# Reading a minibinder's interface with a thioredoxin-like protein

The target is a thioredoxin-like fold domain-containing protein from unclassified Acidobacteriota. Its site combines β-strands, which pair with a strand of the 79-residue minibinder, and a helical surface rich in aromatic residues.

Target sequence: MDTGPGSSAGRSGERTASPARLDAEVFPDERVSAYVSRQFQPVRIHIDEQPALFERFGVHFTPRLVMMDSGGVERHRIEGYLPADDLLAQFHLGTAHAAFARGLWGEAERGYRELAQAFSDTEAAPEALYWSAASAYKLTGNVAVFPVAASKLRHGYPQSIWTRKASVWL

Starting binder sequence: NDKRVLIEFYRDGDHFNLPGVEWDESEEAPEYVLELLALKDELDALEEDDLPDGEQMKRAFHSSPEAMMKFVKKDDAKQ

In silico complex, binder last:
């Protein structure tokens, strides 16, 4: 701890609670709540009331969010705390995943691409670029989209596991 | 879209902070969730070749480089 911004010398071990945690508890991000309310039927399942459902979904840690489409298919899951931008990006990612799985290649490609542009500093962005390439392949029939995407990933996200996964495309 | 479901699995004190969201919180799982689970069971019984193309591709790409390349080669040959 230092005497700079965010520093405190009150109690031992109180190098100040993480400012990000305090902000999340006091100033919730309305964009996330609005997205959830507009895009989903939100359901909350408590471990003590429905333990069998926790087991069926393989949920061993809380909190967990699971996105299901109208056909009963789990399209995405989110585990644990995420900052607002990351959480919102995950919702967009899950939406694009659903389009992809349904073979709606144009919708998927567009969703992934727009996500990567709007949330470029989140973990979802390199994953979106990966699946955007797969979507583009289905749209065009052109396998050359893969090495182009791998190069873009390497330059933009050199540390991402998605860049490493895409290395076989080169 | 009004049939897409977002499920939060939580315990006291351990939940996402999403103020203003009107969660369905009944003690029993809502009927529409149980209906989705029944559909899931039907889908889980399908043979892999009967799955939508996007599901097959996603699985192949997640599985291994070999499975990914096999999928692309097979798909390319259909064209």

All structures here are predicted, and the binding outcomes are computed from them rather than measured. Each trial makes substitutions in the baseline, the best binder so far.

## Trial 1

Problem: Do Pro30→Ile and Asp76→Gln together leave binding unchanged?

Solution: No, predicted binding goes up. Ile30 meets target Ile45 and Gln50, whereas proline lay against Val43. In the third helix, Asp76 made little contact, but Gln76 hydrogen-bonds to target Tyr137 and the Gly141 backbone. Either substitution could be responsible, and both enter the baseline.

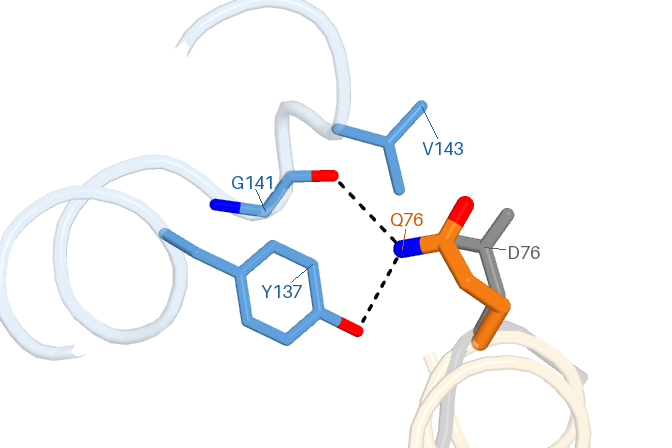
Asp76→Gln, with the old side chain gray, the new one orange, and target Tyr137, Gly141 and Val143 blue. In every panel, a dashed line is a polar contact in that particular model; the description keeps to bonds found in a majority of the models.

## Trial 2

Problem: Should you expect Arg4→Leu with His62→Phe to leave binding intact, or change it?

Solution: Expect it to stay intact. Loop residue 4 gives up hydrogen bonds to target Gln39 and Thr95 but reaches Ala98, while helix residue 62 loses target Trp131. A gain and a loss might cancel. The baseline stands.

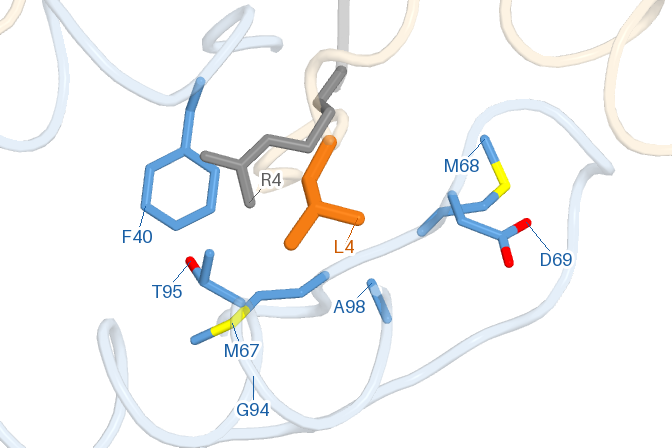
Arg4→Leu with target Phe40, Asp69, Thr95 and Ala98.

## Trial 3

Problem: Would ordering Gly54→Leu give you a better binder?

Solution: No, the prediction is an equivalent binder. Glycine in the second helix hardly meets the target. Leucine reaches target Gly103 and Trp105, but binder Glu55 loses its salt bridge to target Arg75, perhaps offsetting that gain. Glycine stays.

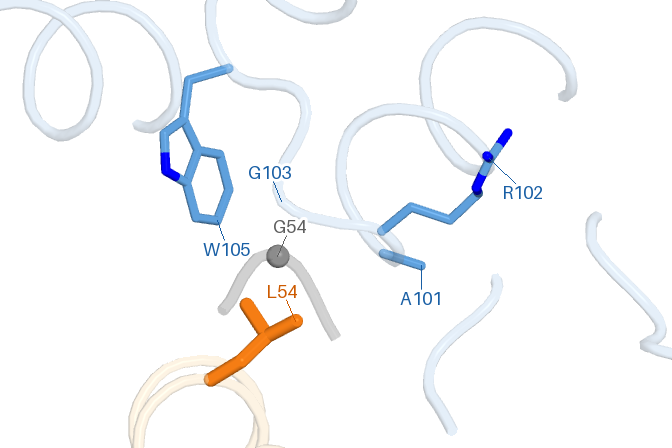
Gly54→Leu near target Gly103 and Trp105, with the old binder laid onto the new pose.

## Trial 4

Problem: Is Leu6→Val with Phe9→Gln favourable or unfavourable?

Solution: Neither; the pair is predicted to be neutral and is set aside. Val6 loses target Val36, and Gln9 trades much of phenylalanine's hydrophobic packing for a hydrogen bond to target Arg64. Both strand residues keep their backbone pairing, which may explain the tolerance.

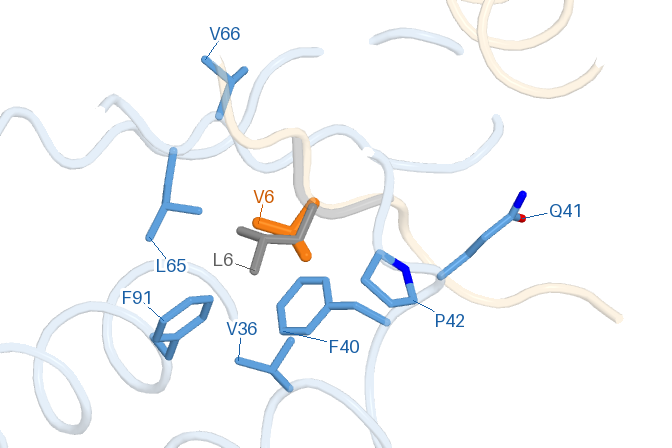
Leu6→Val with target Val36, Phe40, Leu65 and Phe91.

## Trial 5

Problem: If Arg4→Ile were the only difference from the baseline, would binding remain the same?

Solution: No, it is predicted to increase. Arginine's side-chain hydrogen bonds go, but isoleucine nestles among target Phe40, Met67, Thr95 and Ala98. This largely nonpolar patch seems to suit a compact hydrophobic group. Leucine did not reach Met67, though it was never tried alone. Ile4 joins the baseline.

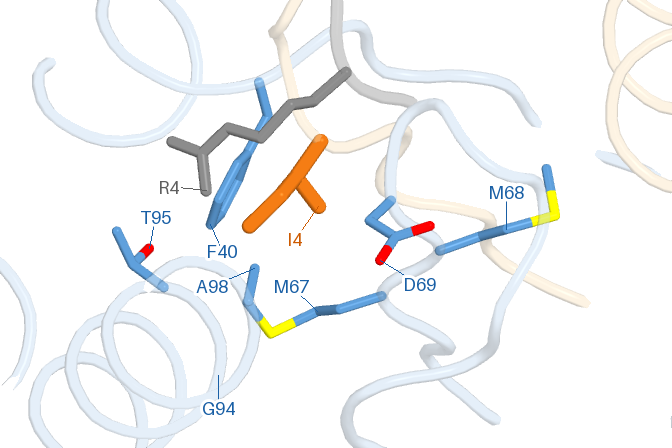
Arg4→Ile with target Phe40, Met67, Thr95 and Ala98.

## Trial 6

Problem: Is binding impaired by Ile4→Lys with Glu25→Arg?

Solution: Yes, modelled binding is impaired. Lys4 loses target Met67 and Ala98. Loop residue 25, formerly against target Arg44, now scarcely touches it. Poorer hydrophobic packing and charge repulsion are both plausible causes, and neither substitution is kept.

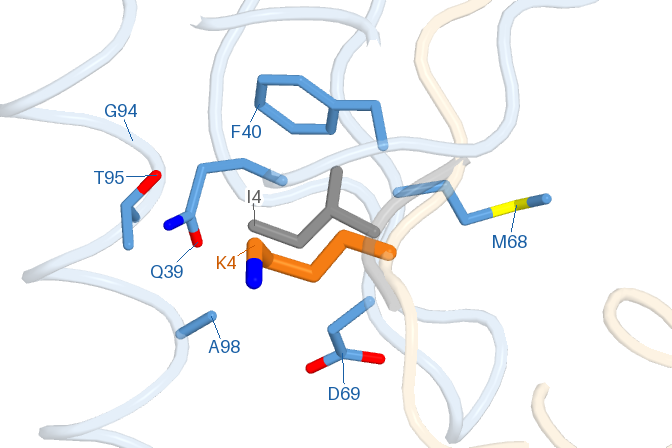
Ile4→Lys with target Phe40, Asp69 and Thr95.

## Trial 7

Problem: Does Phe16→Asp leave binding unchanged?

Solution: Yes, predicted binding is about the same. The ring lay along target Pro63, Arg64, Leu65 and Gly80, while aspartate finds no lasting partner. Its loop neighbours may compensate, as Asp14 and Leu18 pick up target Pro63 and Leu65. The baseline keeps phenylalanine.

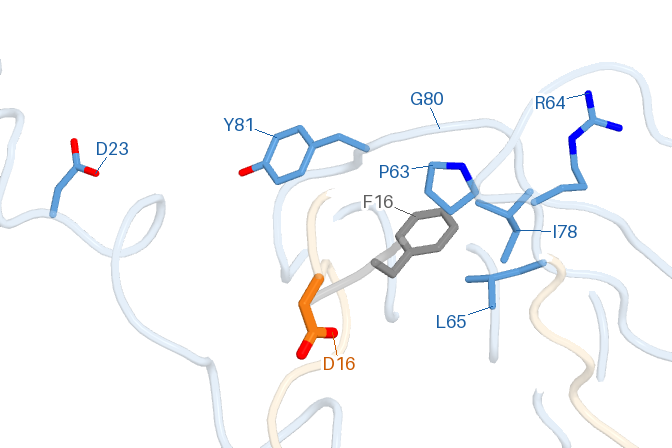
Phe16→Asp with target Pro63, Arg64, Leu65 and Gly80.

## Trial 8

Problem: Should you expect Ile7→Ala with His15→Phe to preserve binding, or change it?

Solution: It is predicted to be preserved. Ala7 loses packing against target Ile45 and Phe57 but retains the backbone bond to Val66. In the loop, Phe15 rests on target Arg44, which histidine only grazed, possibly making up the difference. Neither is carried forward.

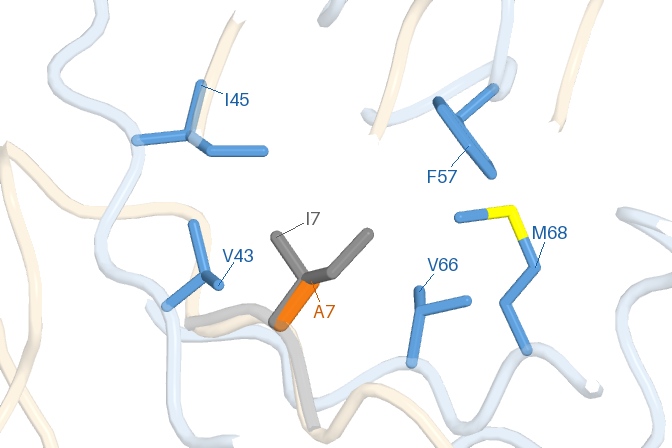
Ile7→Ala with target Ile45, Phe57 and Val66.

## Trial 9

Problem: Would Gly54→Trp give you a better binder than you have now?

Solution: No, the prediction is a worse binder, so glycine stays. Tryptophan presses against target Ala101 and Trp105, which glycine only brushed, while binder Met57 loses target Ala134 and Tyr137. Since leucine was tolerated, the larger ring may disturb how the helix sits.

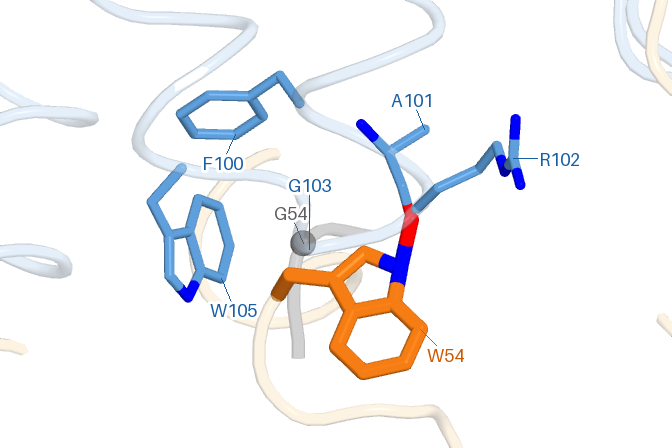
Gly54→Trp with target Phe100, Ala101 and Trp105.

## Trial 10

Problem: Is Ile30→His favourable or unfavourable?

Solution: Neither; it looks neutral in the prediction. Histidine keeps the first helix against target Ile45 and Gln50, adding hydrogen bonds to Gln50 and the Arg44 backbone. These may only repay the cost of taking a polar ring out of water. Ile30 remains.

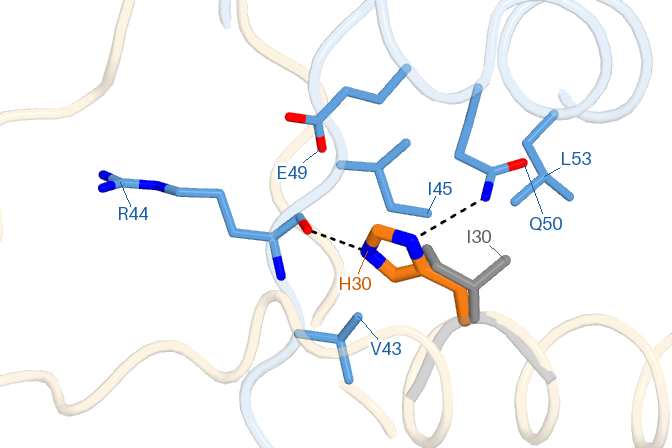
Ile30→His with target Arg44, Ile45 and Gln50.

## Trial 11

Problem: If Glu8→Asp and His15→Tyr were the only differences, would binding remain the same?

Solution: Yes, computed binding holds level. The shorter acid preserves the strand's backbone bonds and its salt bridge to target Arg44. Tyr15 leans on that arginine more than histidine did, with no evident benefit to the pair. The baseline is unchanged.

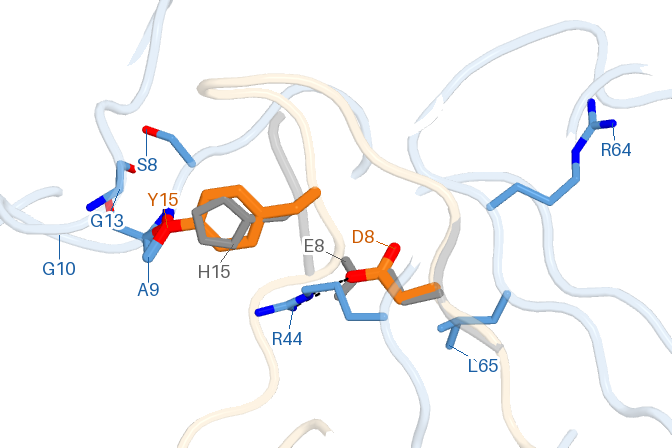
Glu8→Asp and His15→Tyr with target Arg44, Arg64 and Leu65.

## Trial 12

Problem: Is binding impaired by Asn17→Gln?

Solution: No, predicted binding is preserved. Neither amide makes a stable contact with the target from this loop, so the extra length probably has little to act on. Asn17 stays.

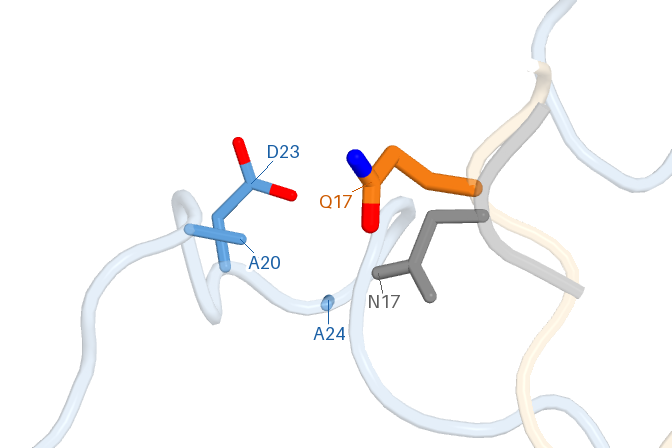
Asn17→Gln with target Ala20, Asp23 and Ala24.

## Trial 13

Problem: Does Ile30→Val leave binding unchanged?

Solution: Yes, modelled binding is essentially unchanged. The smaller side chain loses target Ile45 but still meets Gln50, suggesting that reaching Ile45 from here is dispensable. The baseline retains isoleucine.

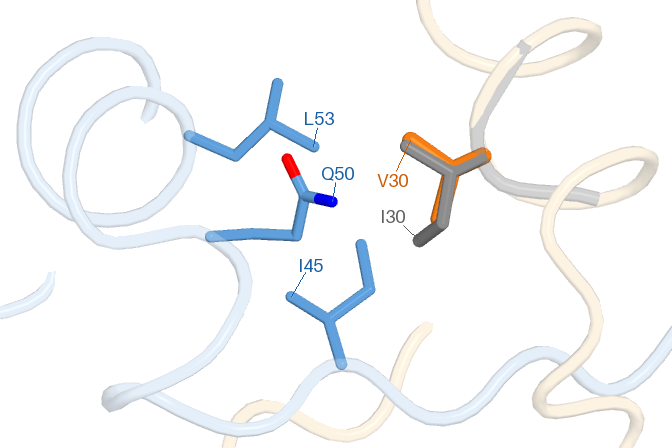
Ile30→Val with target Ile45, Gln50 and Leu53.

## Trial 14

Problem: Should you expect Leu36→Ala to leave binding intact, or change it?

Solution: Expect it to remain intact. This first-helix position lets go of target Ser70 but still touches Met68, so leucine's bulk appears to add little. Alanine is not adopted.

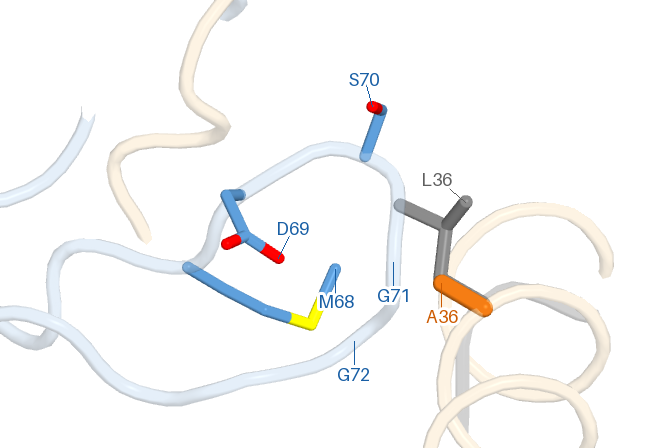
Leu36→Ala with target Met68 and Ser70.

## Trial 15

Problem: Would ordering Lys58→Trp give you a better binder?

Solution: Yes, a better binder is predicted. Lysine hardly engaged the target from the second helix, whereas tryptophan settles against target Arg75, His97, Phe100 and Trp131. Its broad ring likely suits these aromatic neighbours, and removing a positive charge near Arg75 may also help. Trp58 enters the baseline.

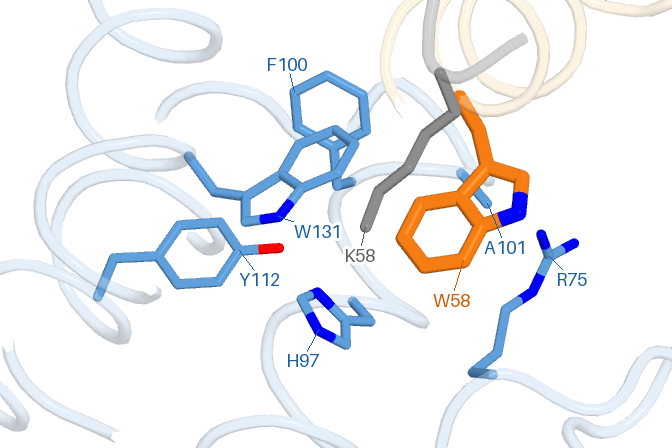
Lys58→Trp with target Arg75, His97, Phe100 and Trp131.

## Trial 16

Problem: Is Phe16→Met favourable or unfavourable?

Solution: Neither; the computed effect is neutral. Methionine keeps target Pro63 and Leu65 but loses Arg64 and Gly80. As with aspartate, the loop seems to manage without a ring. Phe16 stays.

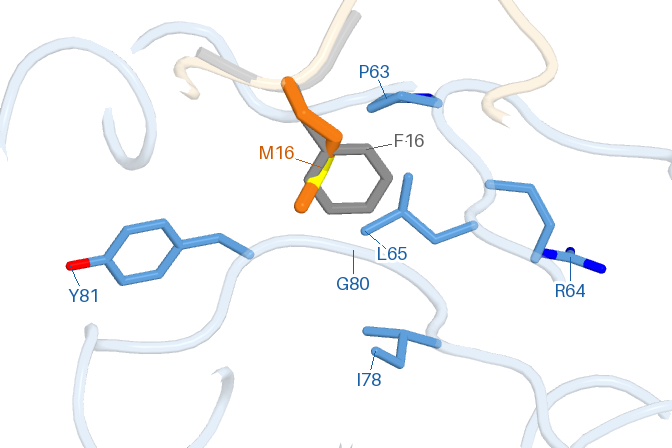
Phe16→Met with target Pro63, Arg64, Leu65 and Gly80.

## Trial 17

Problem: With Ile7→Met as the only difference, would binding remain the same?

Solution: Yes, it is predicted to. Methionine retains target Ile45 and Phe57 and adds packing against Val66 and Met68. However, binder Ile30 and Val33 lose Ile45 and Phe57 respectively, so contact may simply be redistributed. The baseline stands.

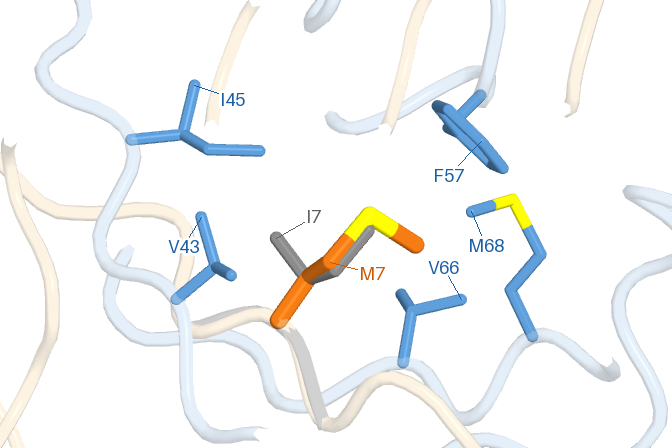
Ile7→Met with target Ile45, Phe57, Val66 and Met68.

## Trial 18

Problem: Is binding impaired by Asp53→Met?

Solution: No, modelled binding is preserved. Aspartate had no consistent partner, and methionine reaches target Trp105 from the second helix. Meanwhile binder Gln76 loses its hydrogen bonds to target Tyr137 and Gly141, possibly cancelling any benefit. Asp53 remains.

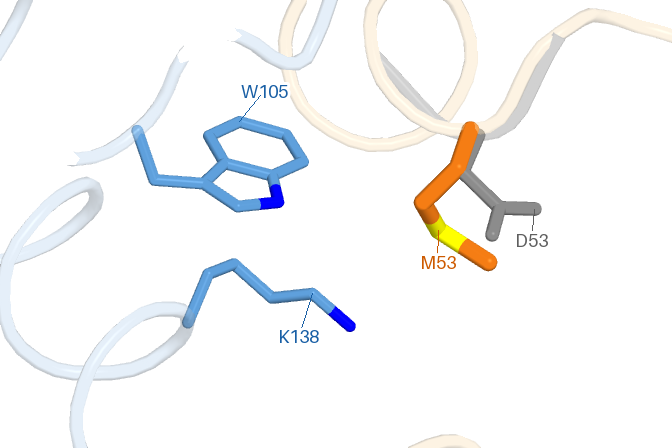
Asp53→Met with target Trp105 and Lys138.

## What the target wants

The best design is the baseline from trial 15, carrying Arg4→Ile, Pro30→Ile, Lys58→Trp and Asp76→Gln. Its predicted binding is far better than that of the start, and its interface is modelled with confidence.

Final binder sequence: NDKIVLIEFYRDGDHFNLPGVEWDESEEAIEYVLELLALKDELDALEEDDLPDGEQMWRAFHSSPEAMMKFVKKDQAKQ

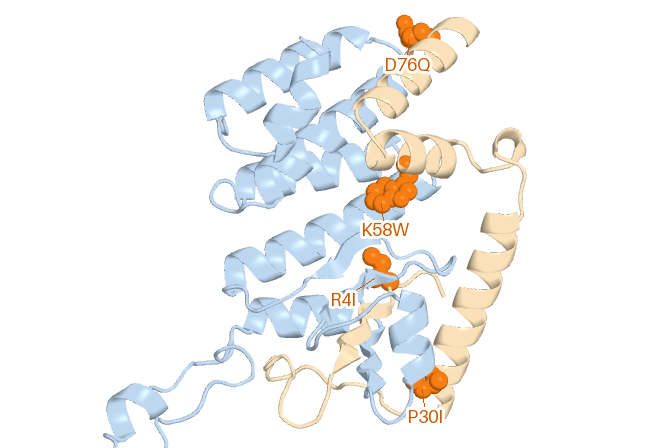
The final complex, with the target pale blue, the binder pale orange and side chains that differ from the start as orange spheres.

The predictions favour a binder whose residues 4 to 10 pair through their backbone with the target's strands. Several side chains there can vary while that pairing holds, and either acid at position 8 can bridge to target Arg44. On the helical surface, binder Met57 and Phe61 sit among target aromatics, although neither was varied.

The clearest predicted preferences are a compact hydrophobic isoleucine at position 4, against target Phe40 and Met67, and a large aromatic tryptophan at 58, against target Phe100 and Trp131. Ile30 and the hydrogen-bonding Gln76 are favoured as a pair, with valine or histidine also acceptable at 30. Binder positions 16, 17, 36 and 53 tolerate the substitutions tried.

The predictions argue against tryptophan at 54 and against combining lysine at 4 with arginine at 25. Added contact often leaves predicted binding level, so judge each new side chain by how well it matches its patch of the target and by what its neighbours give up.